# Editing a minibinder against dynein light chain

The target was dynein light chain from Vitrella brassicaformis.

Target sequence: MAVRPIPNELKKQMQRAVIKHTDMNSELQTEVVDVVIGGIDKHAGASGVNLENASRLIKDTLDKQYGAQWHCVLGEGFSFDITAQDGSLMYCFYQGNLAILVFKC

Starting binder sequence: DNNRPLVVFNSTIPLSDDPEENERRKRAVLRFVARLMRSLGFSEADYERFARAFEALMAGEEDGEETVTFTNEKGRLIITVRKRRLRSRSQ

Here is the predicted structure of the unmutated complex.
Amino acid sequence: MAVRPIPNELKKQMQRAVIKHTDMNSELQTEVVDVVIGGIDKHAGASGVNLENASRLIKDTLDKQYGAQWHCVLGEGFSFDITAQDGSLMYCFYQGNLAILVFKC
Amino acid sequence: DNNRPLVVFNSTIPLSDDPEENERRKRAVLRFVARLMRSLGFSEADYERFARAFEALMAGEEDGEETVTFTNEKGRLIITVRKRRLRSRSQ
């Protein structure tokens, strides 16, 4: 029997995206999560995710689909204390360590 | 995960013929970036450097893009903002 480290044997790879905070309605949440995951996966490679290209693709895709000015922050290790804006903000983590914040003005 | 604390911010600011709406859109970005930079531990001088680059981009006549990079002890921040005039067509 292998001695395993504690309960995190899956290393947070079981979750595709974990929503930490959102004020979006459930339909918008589902659609935006799909855009976020798709944009990250498209720019993921052997050496990690190209954050600049992923953030640009996510933001541009949301602009095309939902209008208005979407903004995207991607990164590891950022946190924020922000009052949610009505109906347009989502803060989530992808695969445990990549934080994503999207919102529109 | 542990050795590469990079944060990126991407935004496009559309500008129209309505100067009040344009100012609101610009102010919203400046306010958000100020909060983001503070939360990441960047100084007021760092923010002023962003604000100066942002205002220079916004003052020009043509569409454009500005990328500004910041580094502190916690990591790096790359901010890319684009200006797009909605009714103007670049020659």

All structures and binding effects described here were computed, not measured.

## The first strand and its flanking contacts

The first mutant changed N to F at position 10 and S to Y at position 11. Binder N10 had lain against target S55, R56 and K59 and paired with the C72 backbone, while binder S11 had hydrogen-bonded to target H71. The mutant was predicted to fall far short of the starting design, which remained the current lead. It could not be placed reliably, perhaps because the rings crowded the strand pairing.

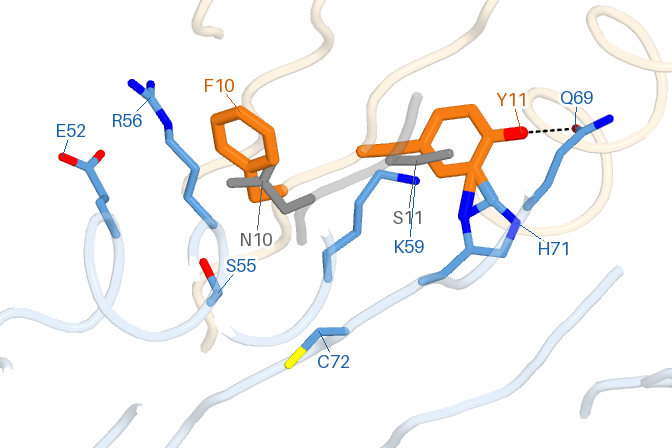
N to F at position 10 and S to Y at position 11, with old side chains gray, new ones orange, and target residues including S55, R56 and H71 blue. Throughout, dashed lines are the polar contacts of just the one model drawn; the text goes by what most predictions agree on, which may be fewer bonds.

Next came L to K at position 6, R to L at position 35 and R to F at position 82. Binder L6 had contacted target L51 and E76, binder R35 had grazed target D81 to T83, and binder R82 had salt-bridged target D60. In summary, the prediction was a large setback. No dependable pose emerged, and losing either the nonpolar contact or the salt bridge could have been responsible.

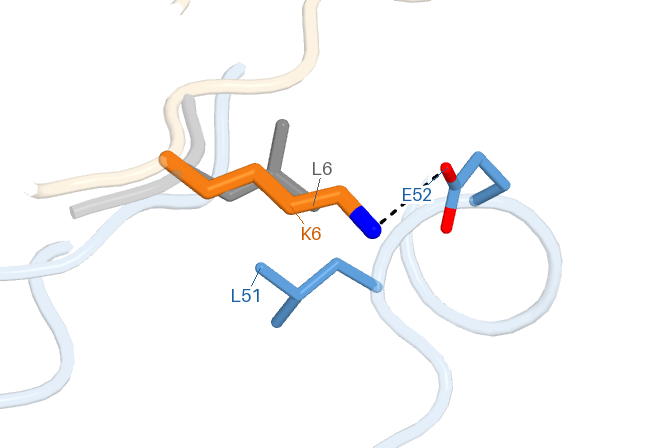
L to K at position 6, beside target L51 and E52.

Another mutant paired T to S at position 12 with G to H at position 75. Binder T12 had hydrogen-bonded to target K59, and binder G75 had lacked a steady partner. The complex was predicted to form more readily, and this mutant became the current lead. Serine kept the bond, histidine brushed target E76 and G77, and binder R82 settled against target R56. The smaller hydroxyl side chain may have fitted more easily, though neither edit was tested alone.

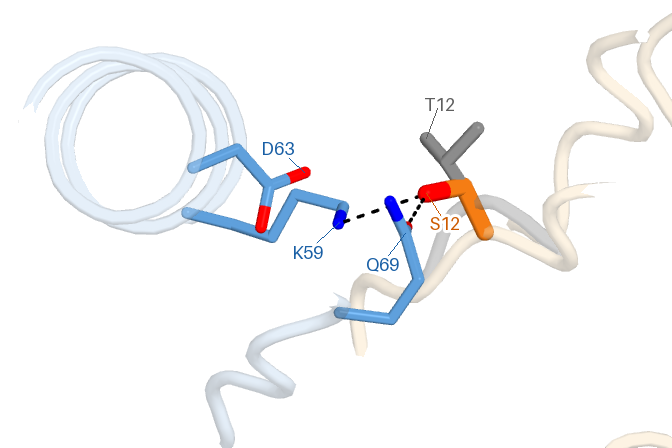
T to S at position 12, with target K59, D63 and Q69.

F to L at position 9 was then combined with H to Y at position 75. The phenylalanine had rested on target H71 and V73, and the histidine had brushed target E76 and G77. Computed binding improved, and both edits were carried forward. Leucine kept only V73, while tyrosine's light contact extended to target F78. Binder F32 shifted from target V73 to H71, binder L36 reached V73, and binder R35 bonded to target T83, although binder L6 lost its backbone bond to target E76. The smaller leucine may have let the binder's helix seat better.

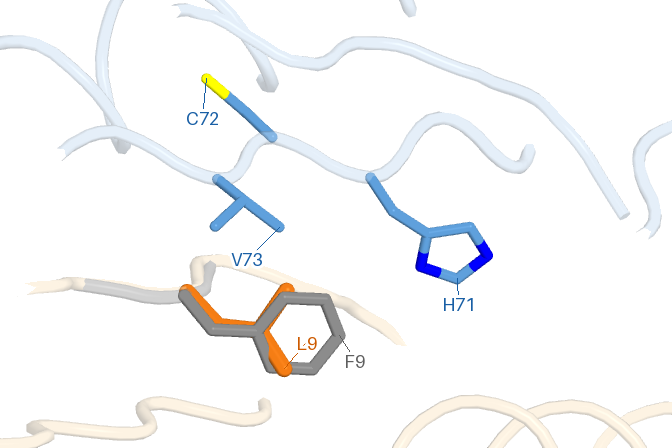
F to L at position 9, with target H71, C72 and V73.

## Contacts with the target's helix and adjoining loop

The next edits were N to E at position 10, R to D at position 31 and V to L at position 68. Only the asparagine had made steady contact, with target S55, R56 and C72. Modelling suggested about equal binding potency, and the current lead was retained. Glutamate reached target K59 and salt-bridged R56. The cost of stripping water from these charges may have offset their attraction.

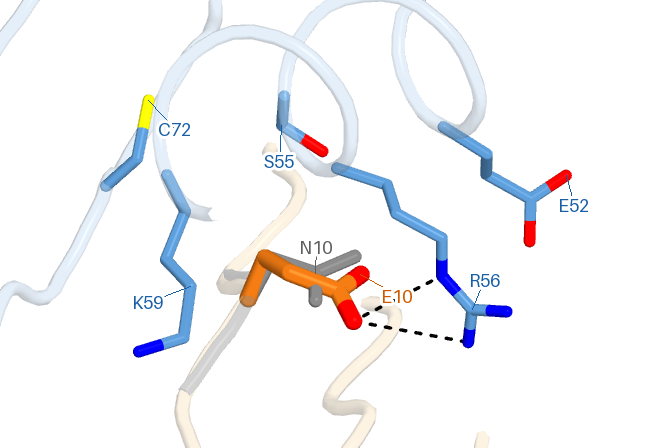
N to E at position 10, facing target S55, R56 and K59.

A further mutant carried S to N at position 12, P to S at position 14 and L to A at position 36. On the target, the serine had bonded to K59 and Q69, the proline had contacted A68 and Q69, and the leucine had touched V73. This binder was predicted to bind far more loosely. Asparagine bonded to target K59 and D63, the new serine's backbone bonded to Q69, and alanine met F80. These contacts apparently could not replace the lost packing, which included binder V8 against target L74.

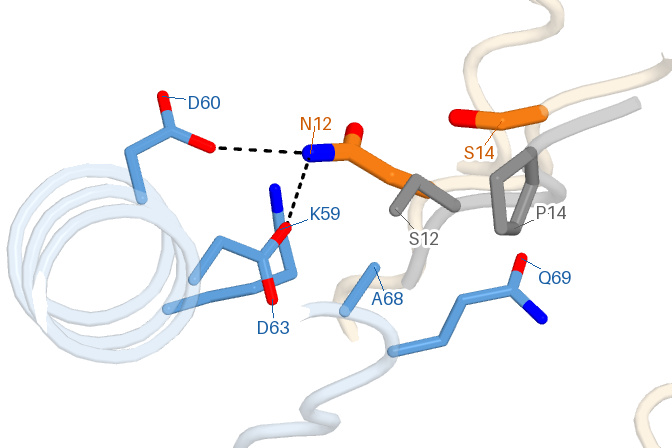
S to N at position 12 and P to S at position 14, near target K59, D63, A68 and Q69.

L to P at position 6, L to T at position 9 and R to S at position 82 followed. The leucines had contacted target L51 and V73, respectively, and the arginine target R56 and D60. The mutant was predicted to underperform the current lead by a wide margin. Proline and threonine kept those partners, but serine made no steady contact. The missing salt bridge and proline's poor fit to strands were both plausible causes.

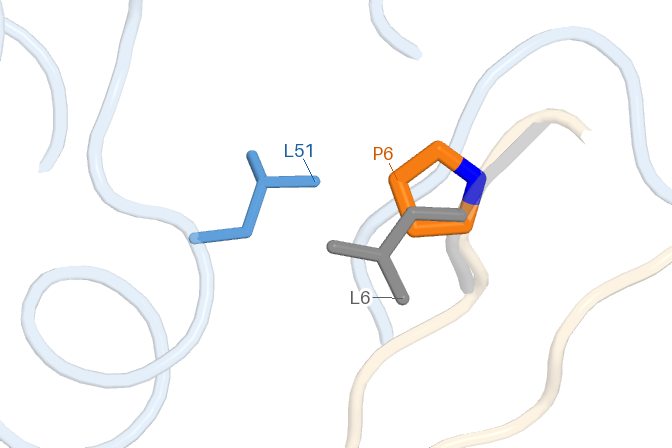
L to P at position 6, beside target L51.

A related mutant used L to V at position 6 and R to M at position 82, again replacing the partners of target L51, R56 and D60. The computed result was a setback. Valine still met L51, but methionine only grazed R56, and binder V8 lost its packing against target L74. An uncharged side chain could not salt-bridge D60, which probably contributed.

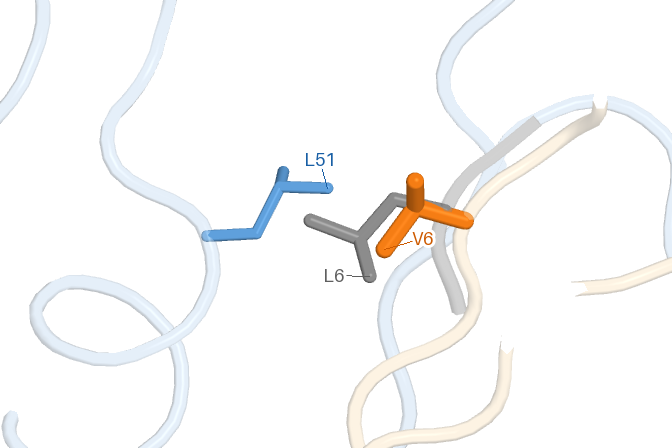
L to V at position 6, beside target L51.

S to T at position 11 came with R to E at position 25 and L to T at position 40. The serine had bonded to target H71, while the arginine and leucine had skimmed target Q69 and F78, respectively. The complex was expected to form about as readily, and the edits were not kept. Binder T11 preserved the H71 contacts, binder T40 still skimmed F78, and binder E25 had no steady partner. Retaining a small hydroxyl side chain at position 11 likely explained the tolerance.

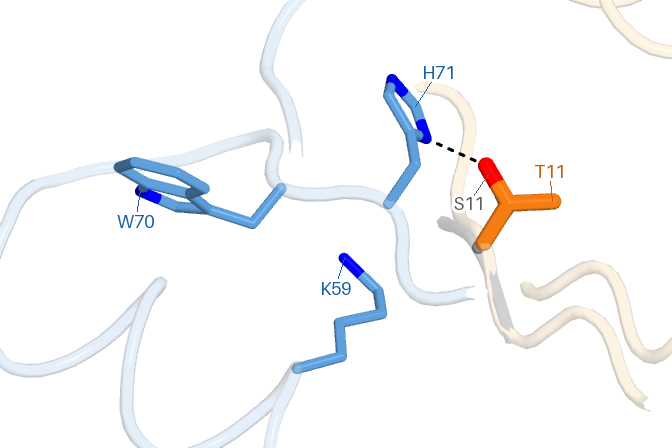
S to T at position 11, with target K59, W70 and H71.

## The paired strands and their supports

The next mutant made V to I at position 7, L to Q at position 9 and S to I at position 12. The valine had contacted target F78, the leucine target V73, and the serine target K59 and Q69. Predicted binding worsened greatly. All the replacements made only glancing contacts, and binder F32 lost target I82. A polar group at a nonpolar site, together with the lost hydroxyl, may have unseated the strand.

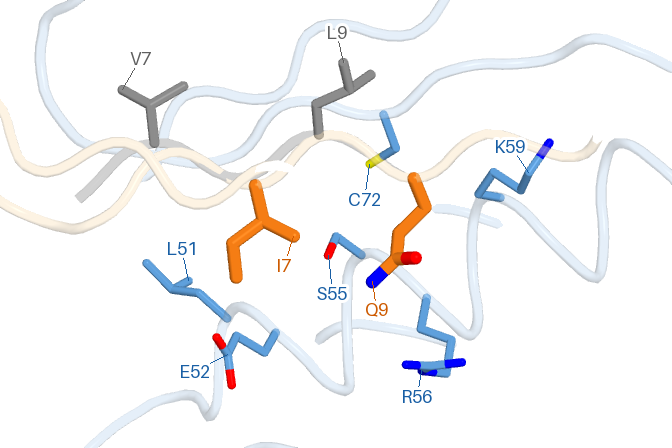
V to I at position 7 and L to Q at position 9, with the old binder laid onto the new pose near target L51, S55 and C72.

L to N at position 6, S to N at position 12 and I to L at position 78 were tested together. Binder L6 had touched target L51, binder S12 target K59 and Q69, and binder I78 target E52. Modelling suggested a far less potent binder. Binder N6 traded L51 packing for a backbone bond to target E76, binder N12 added a bond to target D63, and binder L78 kept E52. Both mutants with asparagine at position 12 fared poorly, suggesting a poor fit, although the lost nonpolar contact could also have mattered.

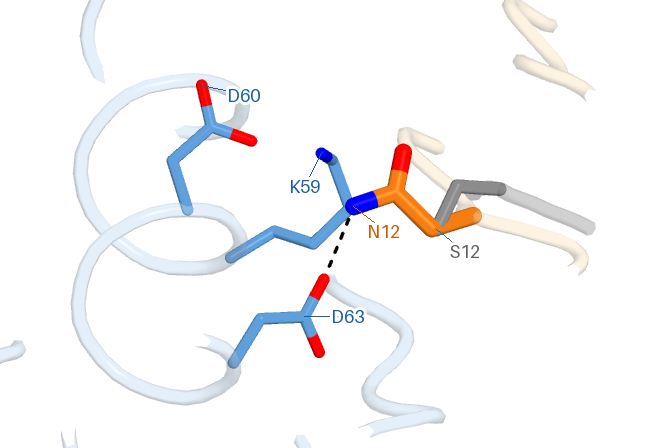
S to N at position 12, with target K59, D60 and D63.

L to D at position 36 and R to P at position 82 replaced a helix residue touching target V73 and a strand residue touching target R56 and D60. For this pair, the prediction was much looser binding. Aspartate only skimmed target V73 and F80, and proline grazed R56 without bridging to D60. A charge beside nonpolar residues, the lost salt bridge and a strand proline could each have been costly.

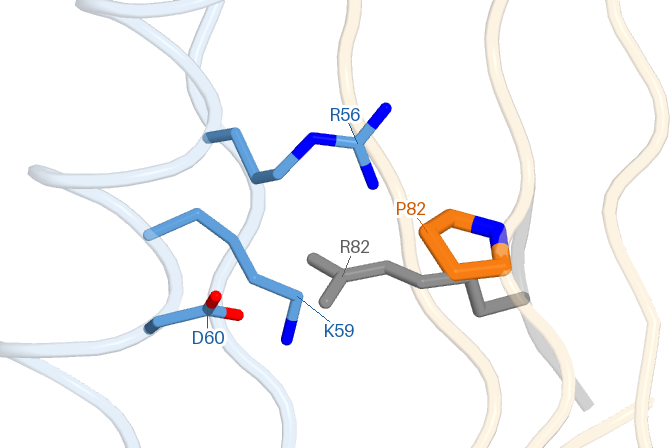
R to P at position 82, with target R56, K59 and D60.

Another mutant combined P to K at position 5, N to M at position 10 and P to L at position 14. Binder P5 had grazed target E76, binder N10 had contacted target S55, R56 and C72, and binder P14 target A68 and Q69. It was predicted to outbind the current lead and took its place. Lysine lay against E76, methionine added target K59 to the existing contacts, and leucine only brushed Q69. Flexible methionine may have suited the hydrocarbon stems of R56 and K59, but its contribution was not isolated.

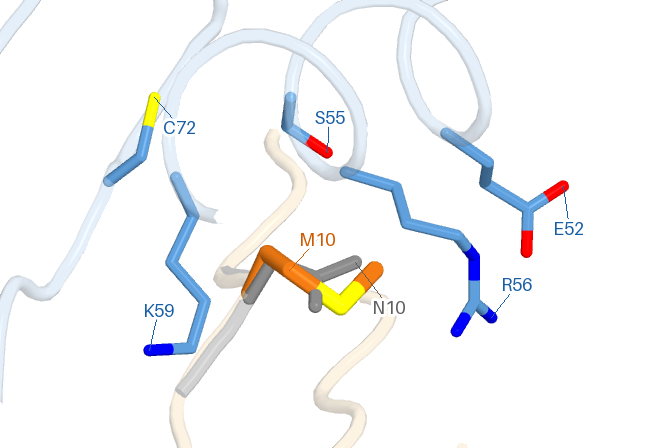
N to M at position 10, with target S55, R56, K59 and C72.

M to Y at position 10, S to K at position 11 and L to Y at position 14 came next. The methionine had lain across target S55, R56 and K59, the serine had bonded to target H71, and the leucine had brushed target Q69. Overall, this was a large predicted setback. No reliable placement was found. As with the earlier aromatic pair, bulk at positions 10 and 11 may have obstructed strand pairing.

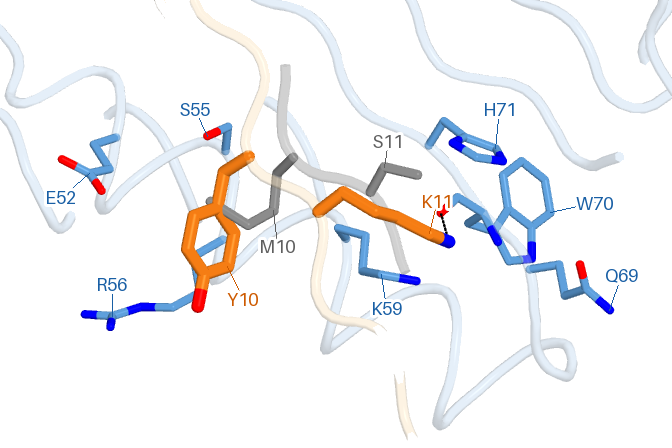
M to Y at position 10 and S to K at position 11, near target S55, R56, K59 and H71.

M to V at position 10 and L to P at position 14 again altered the partners of target S55, R56, K59 and Q69. With these edits, the complex was predicted to form far less readily. Valine kept the backbone bond to target C72 but missed K59, while proline regained packing with Q69. Since earlier leads had carried that proline, the short, branched valine was the likelier cause, although the contacts hardly explained so large a drop.

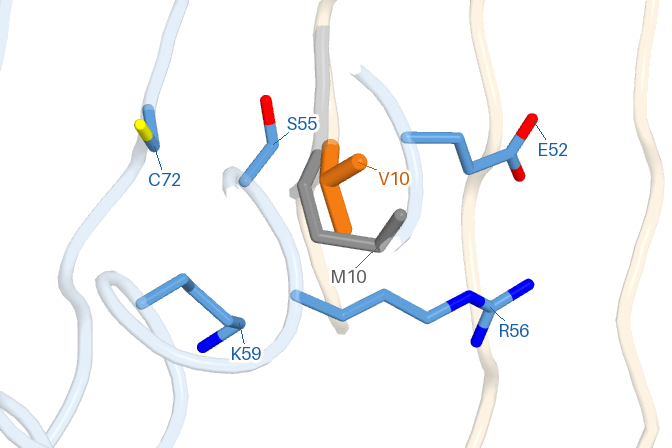
M to V at position 10, with target S55, R56, K59 and C72.

## The nonpolar and charged sides of the sheet

V to F at position 7 and S to A at position 12 replaced the residue resting on target F78 and the one bonding to target K59 and Q69. Computed binding worsened sharply. The binder had no trustworthy pose. Phenylalanine may have been too large beside F78, and alanine lacked a hydroxyl for hydrogen bonding.

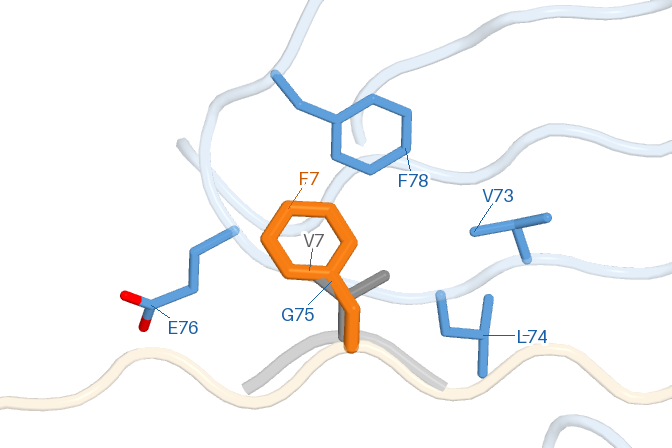
V to F at position 7, near target V73, L74 and F78.

E to L at position 65 and R to I at position 82 replaced the salt-bridge partners of target R56 and D60, respectively. The edits were predicted to render the binder far less potent. Its position on the target was uncertain, consistent with these charge pairs helping to orient it.

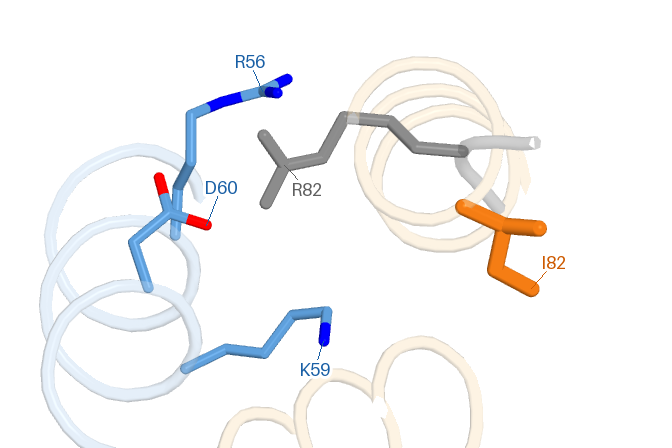
R to I at position 82, with the mutant laid onto the earlier design's pose beside target R56, K59 and D60.

L to N at position 9 and S to P at position 12 were joined by F to M at position 32. The leucine had contacted target V73, the serine target K59 and Q69, and the phenylalanine target H71, I82, F103 and C105. This binder was expected to hold the target far more loosely. Methionine kept the ring's partners, but proline made only light contact, and binder N9 took the site previously held by binder M10. The strand appeared to have slipped by one residue, losing its packing on target L51 and F78.

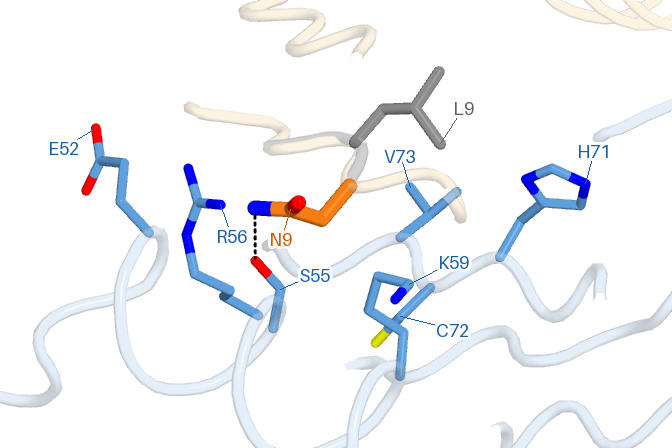
L to N at position 9, with target S55, R56, K59, C72 and V73.

## The whole interface

The best design was predicted to bind far better than the start, with a confidently modelled interface. It carried P to K at position 5, F to L at position 9, N to M at position 10, T to S at position 12, P to L at position 14 and G to Y at position 75.

Final binder sequence: DNNRKLVVLMSSILLSDDPEENERRKRAVLRFVARLMRSLGFSEADYERFARAFEALMAGEEDGEETVTFTNEKYRLIITVRKRRLRSRSQ

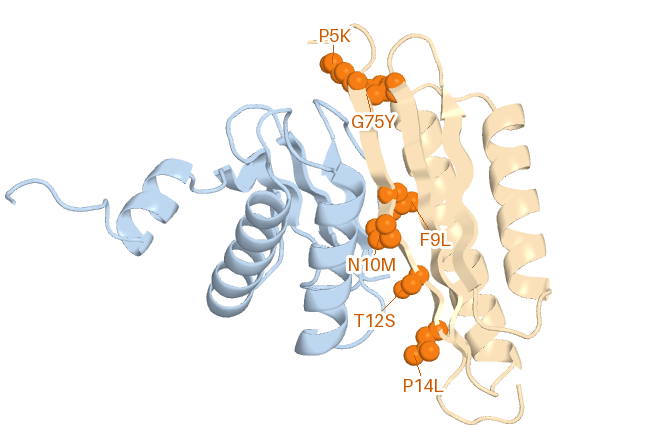
The final complex, with the target pale blue, the binder pale orange and side chains that differ from the start as orange spheres.

Because edits always came in groups, preferences at single positions remained inferences. The predictions favored a binder strand paired with the backbone of target C72 and L74, with nonpolar binder L6, V7, V8 and L9 covering target L51, F78, L74 and V73. They favored an unbranched, flexible residue such as methionine at position 10, and small hydroxyl side chains at positions 11 and 12 for target H71, K59 and Q69. Around this strand, binder F32 packed against target I82 and F103, while binder E65 and R82 supplied opposite charges to target R56 and D60.

The predictions disfavored mutants with rings at positions 7 or 10, bulk at position 11, valine at position 10, polar residues at positions 6, 9 or 36, or new strand prolines. Every mutant lacking the hydroxyl at position 12 or the arginine at position 82 was predicted to bind less well, even where it gained other hydrogen bonds.